# Changes to a minibinder against a Helicobacter saguini OmpA family protein

The target is an OmpA family protein from Helicobacter saguini.

Target sequence: MQEYIRANADFIKEHNIESVVLQGNTDEVGSDEYNMALGHKRALSVRDALVIYGLPKSMFSTISYGTHNPTCLEHTKECHAKNRRTEIVEKSN

Starting minibinder: GERRLAVVYDPSDPPPPLDSFDFDDPNMILTKRSLKMFIKYFKRQLKELAAMAKTEEEVERIARKHRRFMRRLRRAERRLVAAQ

Every structure and effect on binding here is a computed prediction, presumably a reasonable guess but never a measurement.

## I29N

Against the target, the I29N mutant is predicted to perform far worse than the starting design. Binder I29 sits in a loop, lying against target V21, S61, T62 and I63 and pairing its backbone with T62. With asparagine, the binder has no reliable placement, so there are no new contacts to read. A small polar side chain probably cannot replace the hydrophobic packing. The starting design remains the running best.

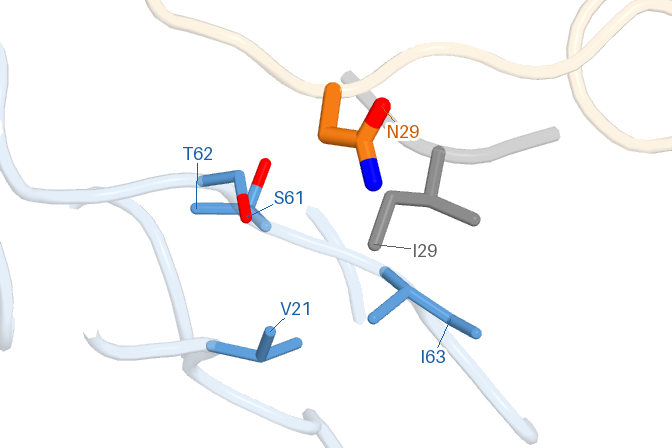
Binder change I29N, with the old side chain in gray, the new one in orange, and target V21, S61, T62 and I63 in blue. Only one of the repeated predictions is pictured each time, with dashes for its possible hydrogen bonds; the text follows the consensus of the predictions, so the two can differ.

## D13F

The D13F mutant looks, in prediction, like neither a better nor a worse binder than the running best. Binder loop residue D13 forms a salt bridge with target K41, and phenylalanine instead rests against that lysine. The nonpolar contact may roughly repay the lost charge pair. D13 stays for this round.

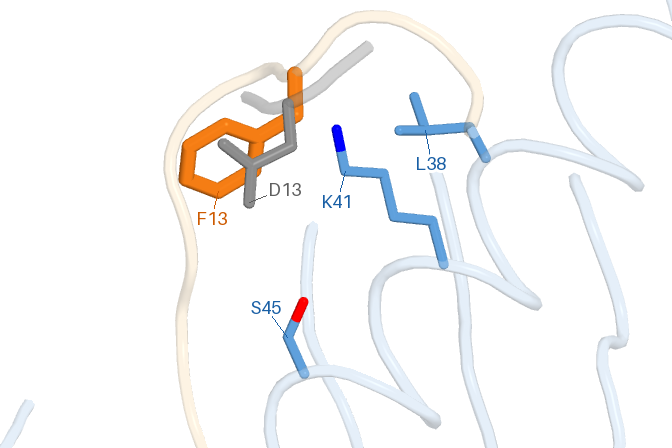
D13F beside target L38, K41 and S45.

## I29W

Predicted binding deteriorates sharply after I29W. Isoleucine fits against target V21 and the S61 to I63 strand, whereas the tryptophan mutant yields no trustworthy complex. Hydrophobicity alone seems insufficient, and the large indole may keep the backbones from pairing. The change is dropped.

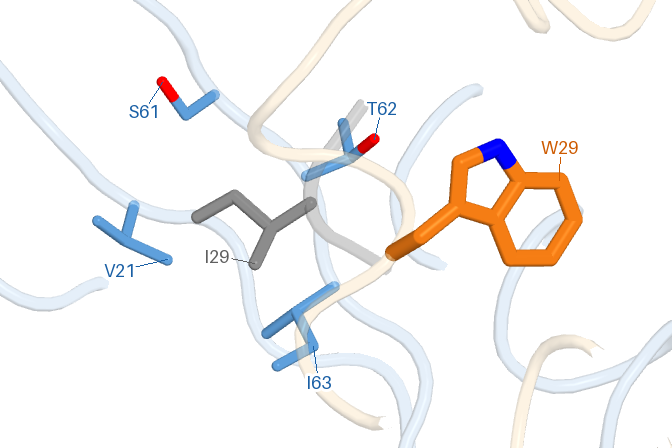
I29W laid onto the earlier design's pose, with target V21, S61, T62 and I63.

## D13N

Introduce D13N and the result is an improvement in predicted binding. This binder loop position gives up its salt bridge with target K41. In exchange, asparagine makes a backbone hydrogen bond with target Y34, touches L38 and hydrogen-bonds to R42. Elsewhere, binder D25 gains a salt bridge with target R47, and binder I29 loses touch with target V21.

Phenylalanine also removes the charge but brings no gain, so the benefit plausibly comes from the small amide and its hydrogen bonding. D13N becomes the running best.

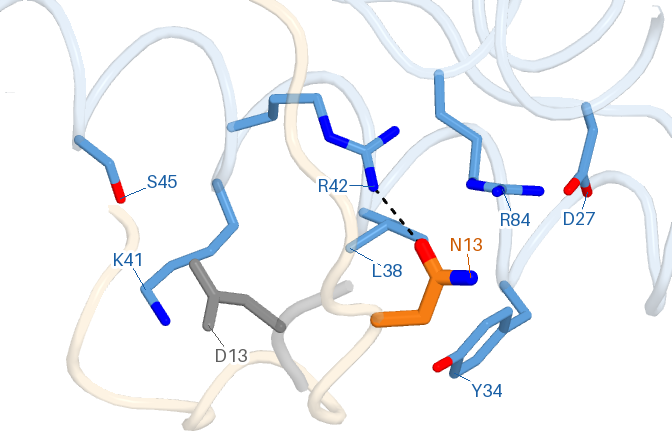
D13N among target residues including Y34, L38, K41 and R42.

## F38L

Against the target, F38L is predicted to perform worse than the running best. F38, in the binder's first helix, lies on M36, A37 and H40 of a target helix. Leucine reaches the same residues, so the contacts alone do not explain the decline. A broad, flat ring may cover this surface more fully. F38 stays.

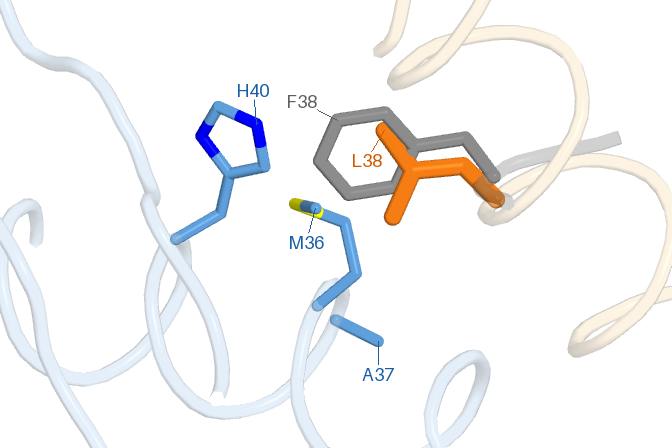
F38L with target M36, A37 and H40.

## I29V

The modelled I29V mutant looks like a worse binder than the running best. Valine keeps the loop's backbone bond to target T62 and its packing against T62 and I63, but no longer reaches S61. Binder V7 also loses contact with target E87. Valine is one carbon shorter than isoleucine and probably underfills the site, and the change is set aside.

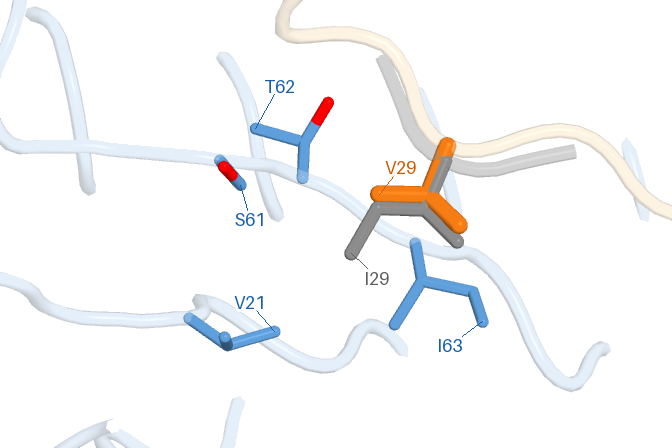
I29V with target V21, S61, T62 and I63.

## Y41F

Predicted binding remains comparable after Y41F. Either ring, projecting from the binder's first helix, sits against target E33, Y34 and A37, which suggests that the hydroxyl contributes little. The bridge from binder D25 to target R47 and the contact of binder N27 with target F60 disappear without evident cost. The running best keeps Y41.

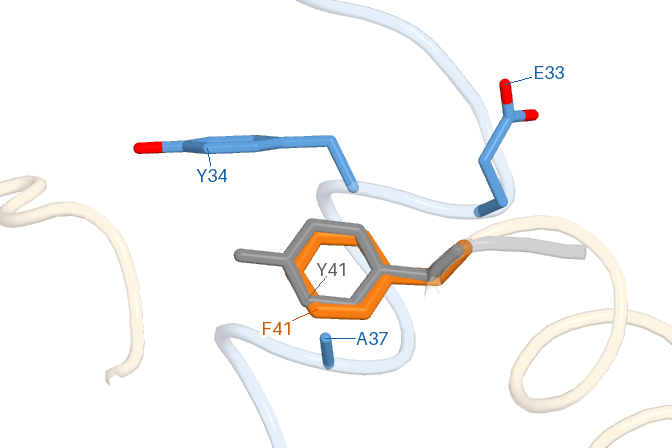
Y41F beside target E33, Y34 and A37.

## M37R

Introduce M37R and there is no appreciable shift in computed binding. Binder M37, in the first helix, leans on target D32, E33 and M36. Arginine preserves that packing and adds a salt bridge with D32. The cost of taking water away from the charges may cancel the benefit of pairing them. The change is not carried forward.

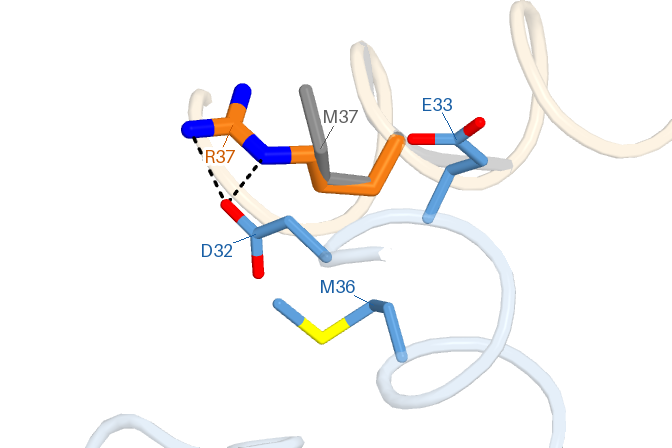
M37R with target D32, E33 and M36.

## N27I

Against the target, N27I is predicted to perform far worse than the running best. Binder loop residue N27 touches target F60 and S61 and pairs its backbone with T62. The mutant cannot be placed with confidence, leaving the cause uncertain. Asparagine readily adopts backbone shapes that β-branched isoleucine resists, so the loop may lose the geometry needed for pairing. N27 stays.

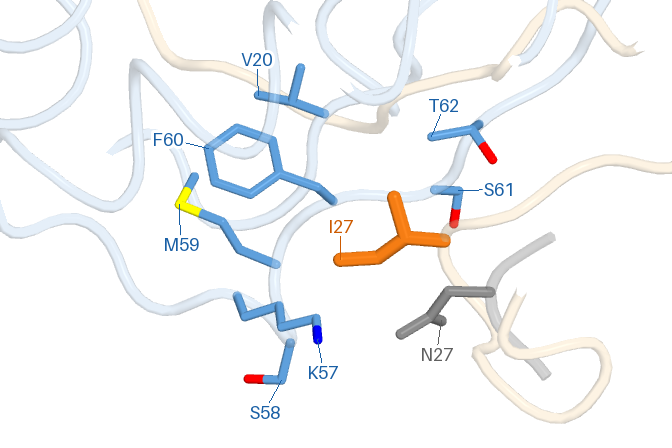
N27I overlaid on the earlier design's pose, near target residues including F60, S61 and T62.

## E2I

In prediction, E2I looks like neither a stronger nor a weaker binder than the running best. At the beginning of the binder's strand, glutamate and isoleucine both touch target V89. The mutant also gains a hydrogen bond elsewhere, from binder R44 to target S31. Position 2 appears too peripheral to reward hydrophobicity, and E2 is retained.

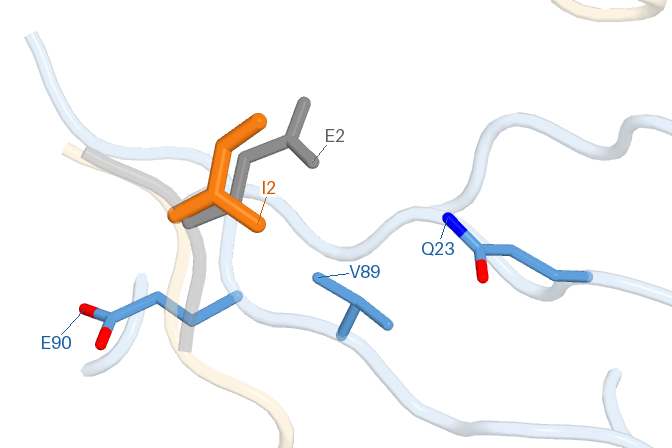
E2I beside target Q23, V89 and E90.

## I29E

Modelled binding deteriorates greatly after I29E. Glutamate keeps the loop's backbone bond to target T62 and touches S61 and I63, but loses the packing against T62. A new salt bridge with target K91 does not compensate, nor does a hydrogen bond from binder R44 to target S31.

Partly burying a carboxylate is probably costly here. Together with asparagine, tryptophan and valine, this points to a site that prefers both the size and the hydrophobicity of isoleucine, which stays.

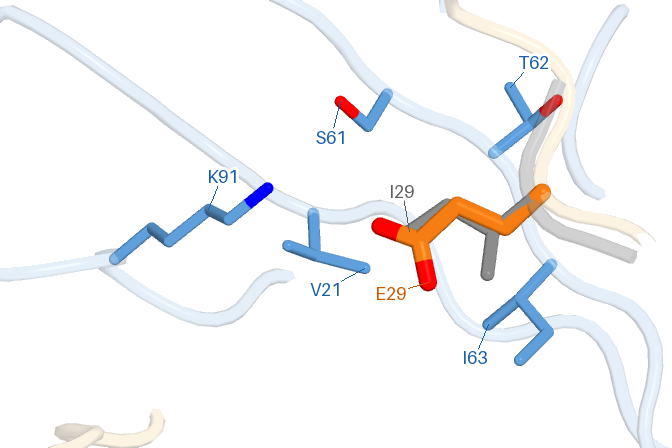
I29E with target V21, S61, T62, I63 and K91.

## A6F

Introduce A6F and expected binding stays about level with the running best. Binder strand residue A6 touches target I88 and pairs with its backbone. Phenylalanine does the same while extending to target N8 and F11. There is apparently room for a ring, though the added contacts bring no clear benefit. A6 is kept.

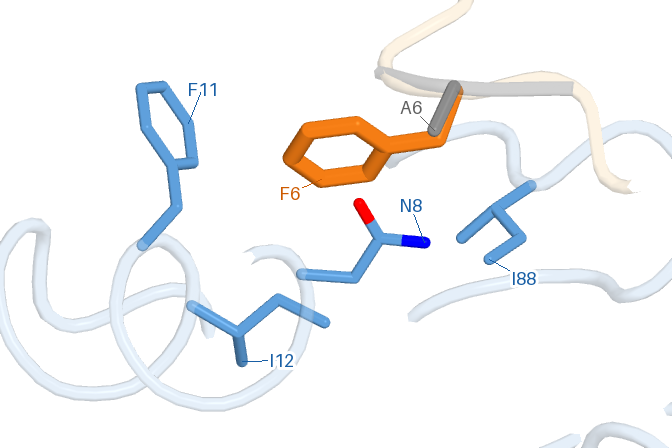
A6F among target N8, F11, I12 and I88.

## V8Y

Against the target, V8Y is predicted to perform on par with the running best. Binder strand residue V8 nestles against target I5, V46 and I88, with a backbone bond to T86. Tyrosine retains these, reaches target M1 and Y4, and hydrogen-bonds to N8. Binder V7 gains a backbone hydrogen bond to target Y4, while binder N27 loses contact with target F60.

As at position 6, the preserved backbone pairing may matter more than extra bulk. V8 stays.

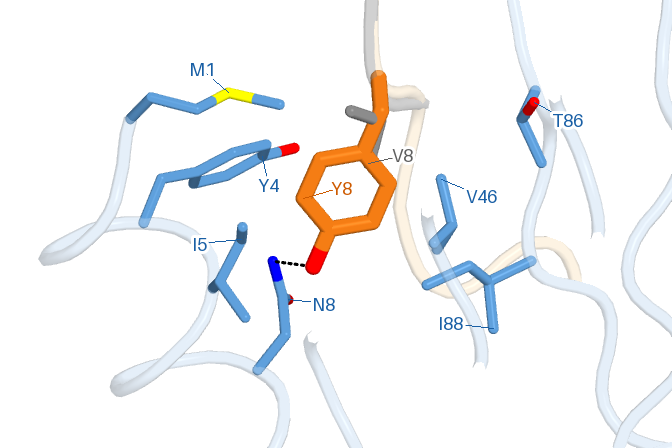
V8Y with target M1, Y4, I5, N8, V46, T86 and I88.

## Y41H

The Y41H mutant looks, by computation, like a far worse binder than the running best. Tyrosine in the binder's first helix covers target E33, Y34 and A37, but with histidine no dependable bound arrangement emerges. Since phenylalanine is tolerated, the likely problem is the smaller, more polar ring and not the missing hydroxyl. The change is discarded.

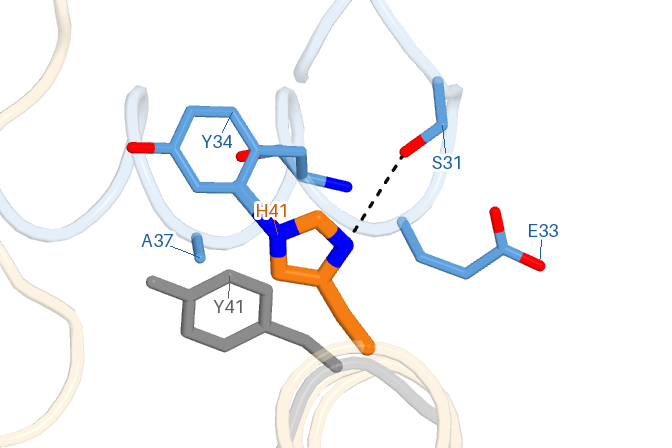
Y41H near target S31, E33, Y34 and A37.

## M37L

Predicted binding improves after M37L. Leucine in the binder's first helix meets target D32, E33 and M36 just as methionine does, so no new contact accounts for the gain. Leucine suits helices and is less flexible than methionine or arginine, so it may give up less freedom on binding. The running best now carries D13N+M37L.

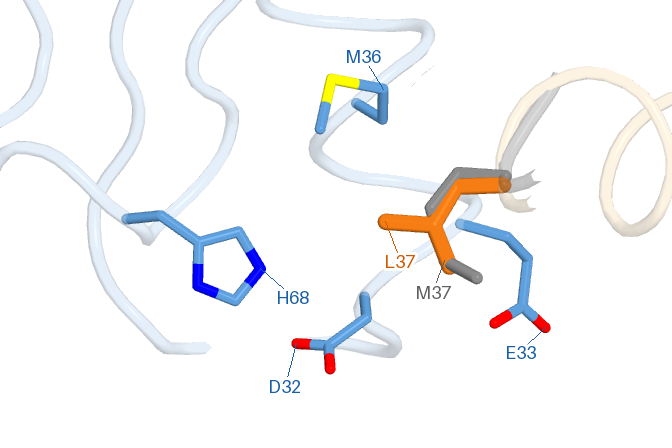
M37L with target D32, E33, M36 and H68.

## P14K

Introduce P14K and the prediction is an improvement in binding. At this binder loop position, proline and lysine alike only graze target Y34, L38 and K41. Elsewhere, binder E2 loses contact with target V89. These contacts do not explain the result, although removing proline might let the loop settle more comfortably. The running best becomes D13N+P14K+M37L.

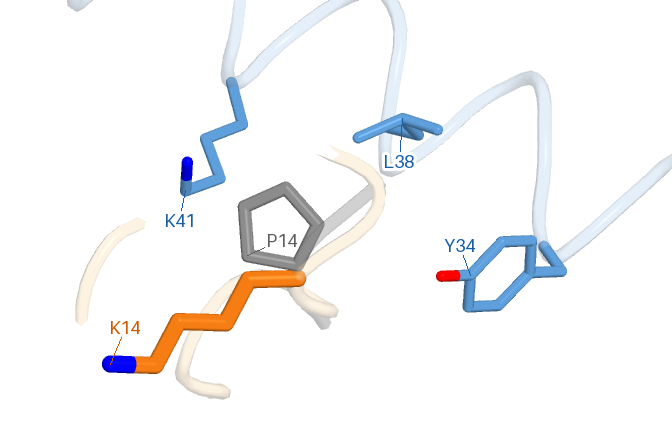
P14K near target Y34, L38 and K41.

## P16W

Against the target, P16W is predicted to perform worse than the running best. Binder loop residue P16 tucks against target A37 and K41, and tryptophan holds on to K41 only. Binder G1 gains backbone pairing with target S92 and binder R44 gains packing against target E33, but these do not make up the difference. Proline's compact, rigid ring probably fits this spot better, and P16 stays.

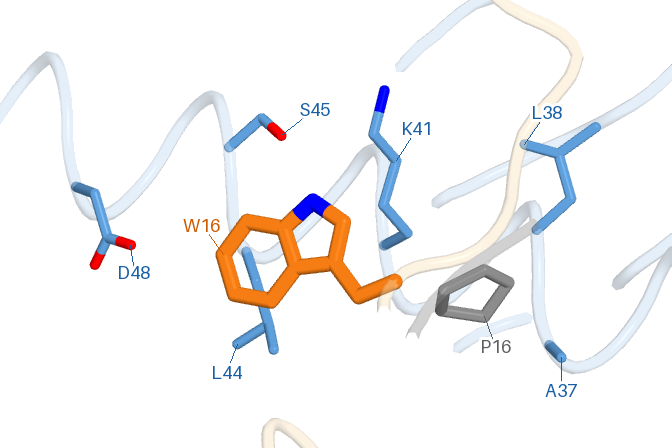
P16W among target residues including A37, K41 and L44.

## The overall best design

The best design carries D13N+P14K+M37L. It is predicted to bind far better than the starting design, and its interface is modelled with confidence.

Final sequence: GERRLAVVYDPSNKPPPLDSFDFDDPNMILTKRSLKLFIKYFKRQLKELAAMAKTEEEVERIARKHRRFMRRLRRAERRLVAAQ

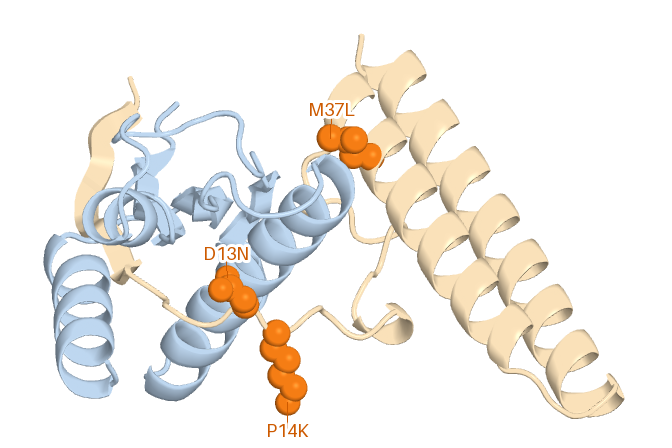
The whole final complex, with the target in pale blue, the binder in pale orange and the side chains that differ from the start as orange spheres.

## What this target wants from a binder

The predictions favor a binder strand whose R3, L5, A6 and V8 pair with the backbone of the target's T86 to E90 strand. Binder R3 and R4 add salt bridges to target E90 and E87, respectively. Small nonpolar side chains suffice at binder positions 6 and 8, where aromatic rings fit without a clear gain.

At the target's S61 to I63 strand, they favor binder N27 and I29, both bonded to the backbone of target T62. Avoid isoleucine at 27, and shorter, much bulkier, polar or acidic side chains at 29.

Along the target helix from D32 to R42, the binder does best in prediction with leucine at 37, phenylalanine at 38, and tyrosine or phenylalanine at 41, while its K40 and R44 form salt bridges with target E33. Avoid leucine at 38 and especially histidine at 41.

In the binder loop facing that helix, the predictions favor asparagine at 13, although of its new contacts only the bond to target Y34 persists in the final design. They also prefer lysine to proline at 14, and proline to tryptophan at 16. Across these mutants, added bulk or an extra salt bridge is not enough to improve predicted binding, and the gains come from modest changes that leave the backbone pairing and central hydrophobic contacts intact.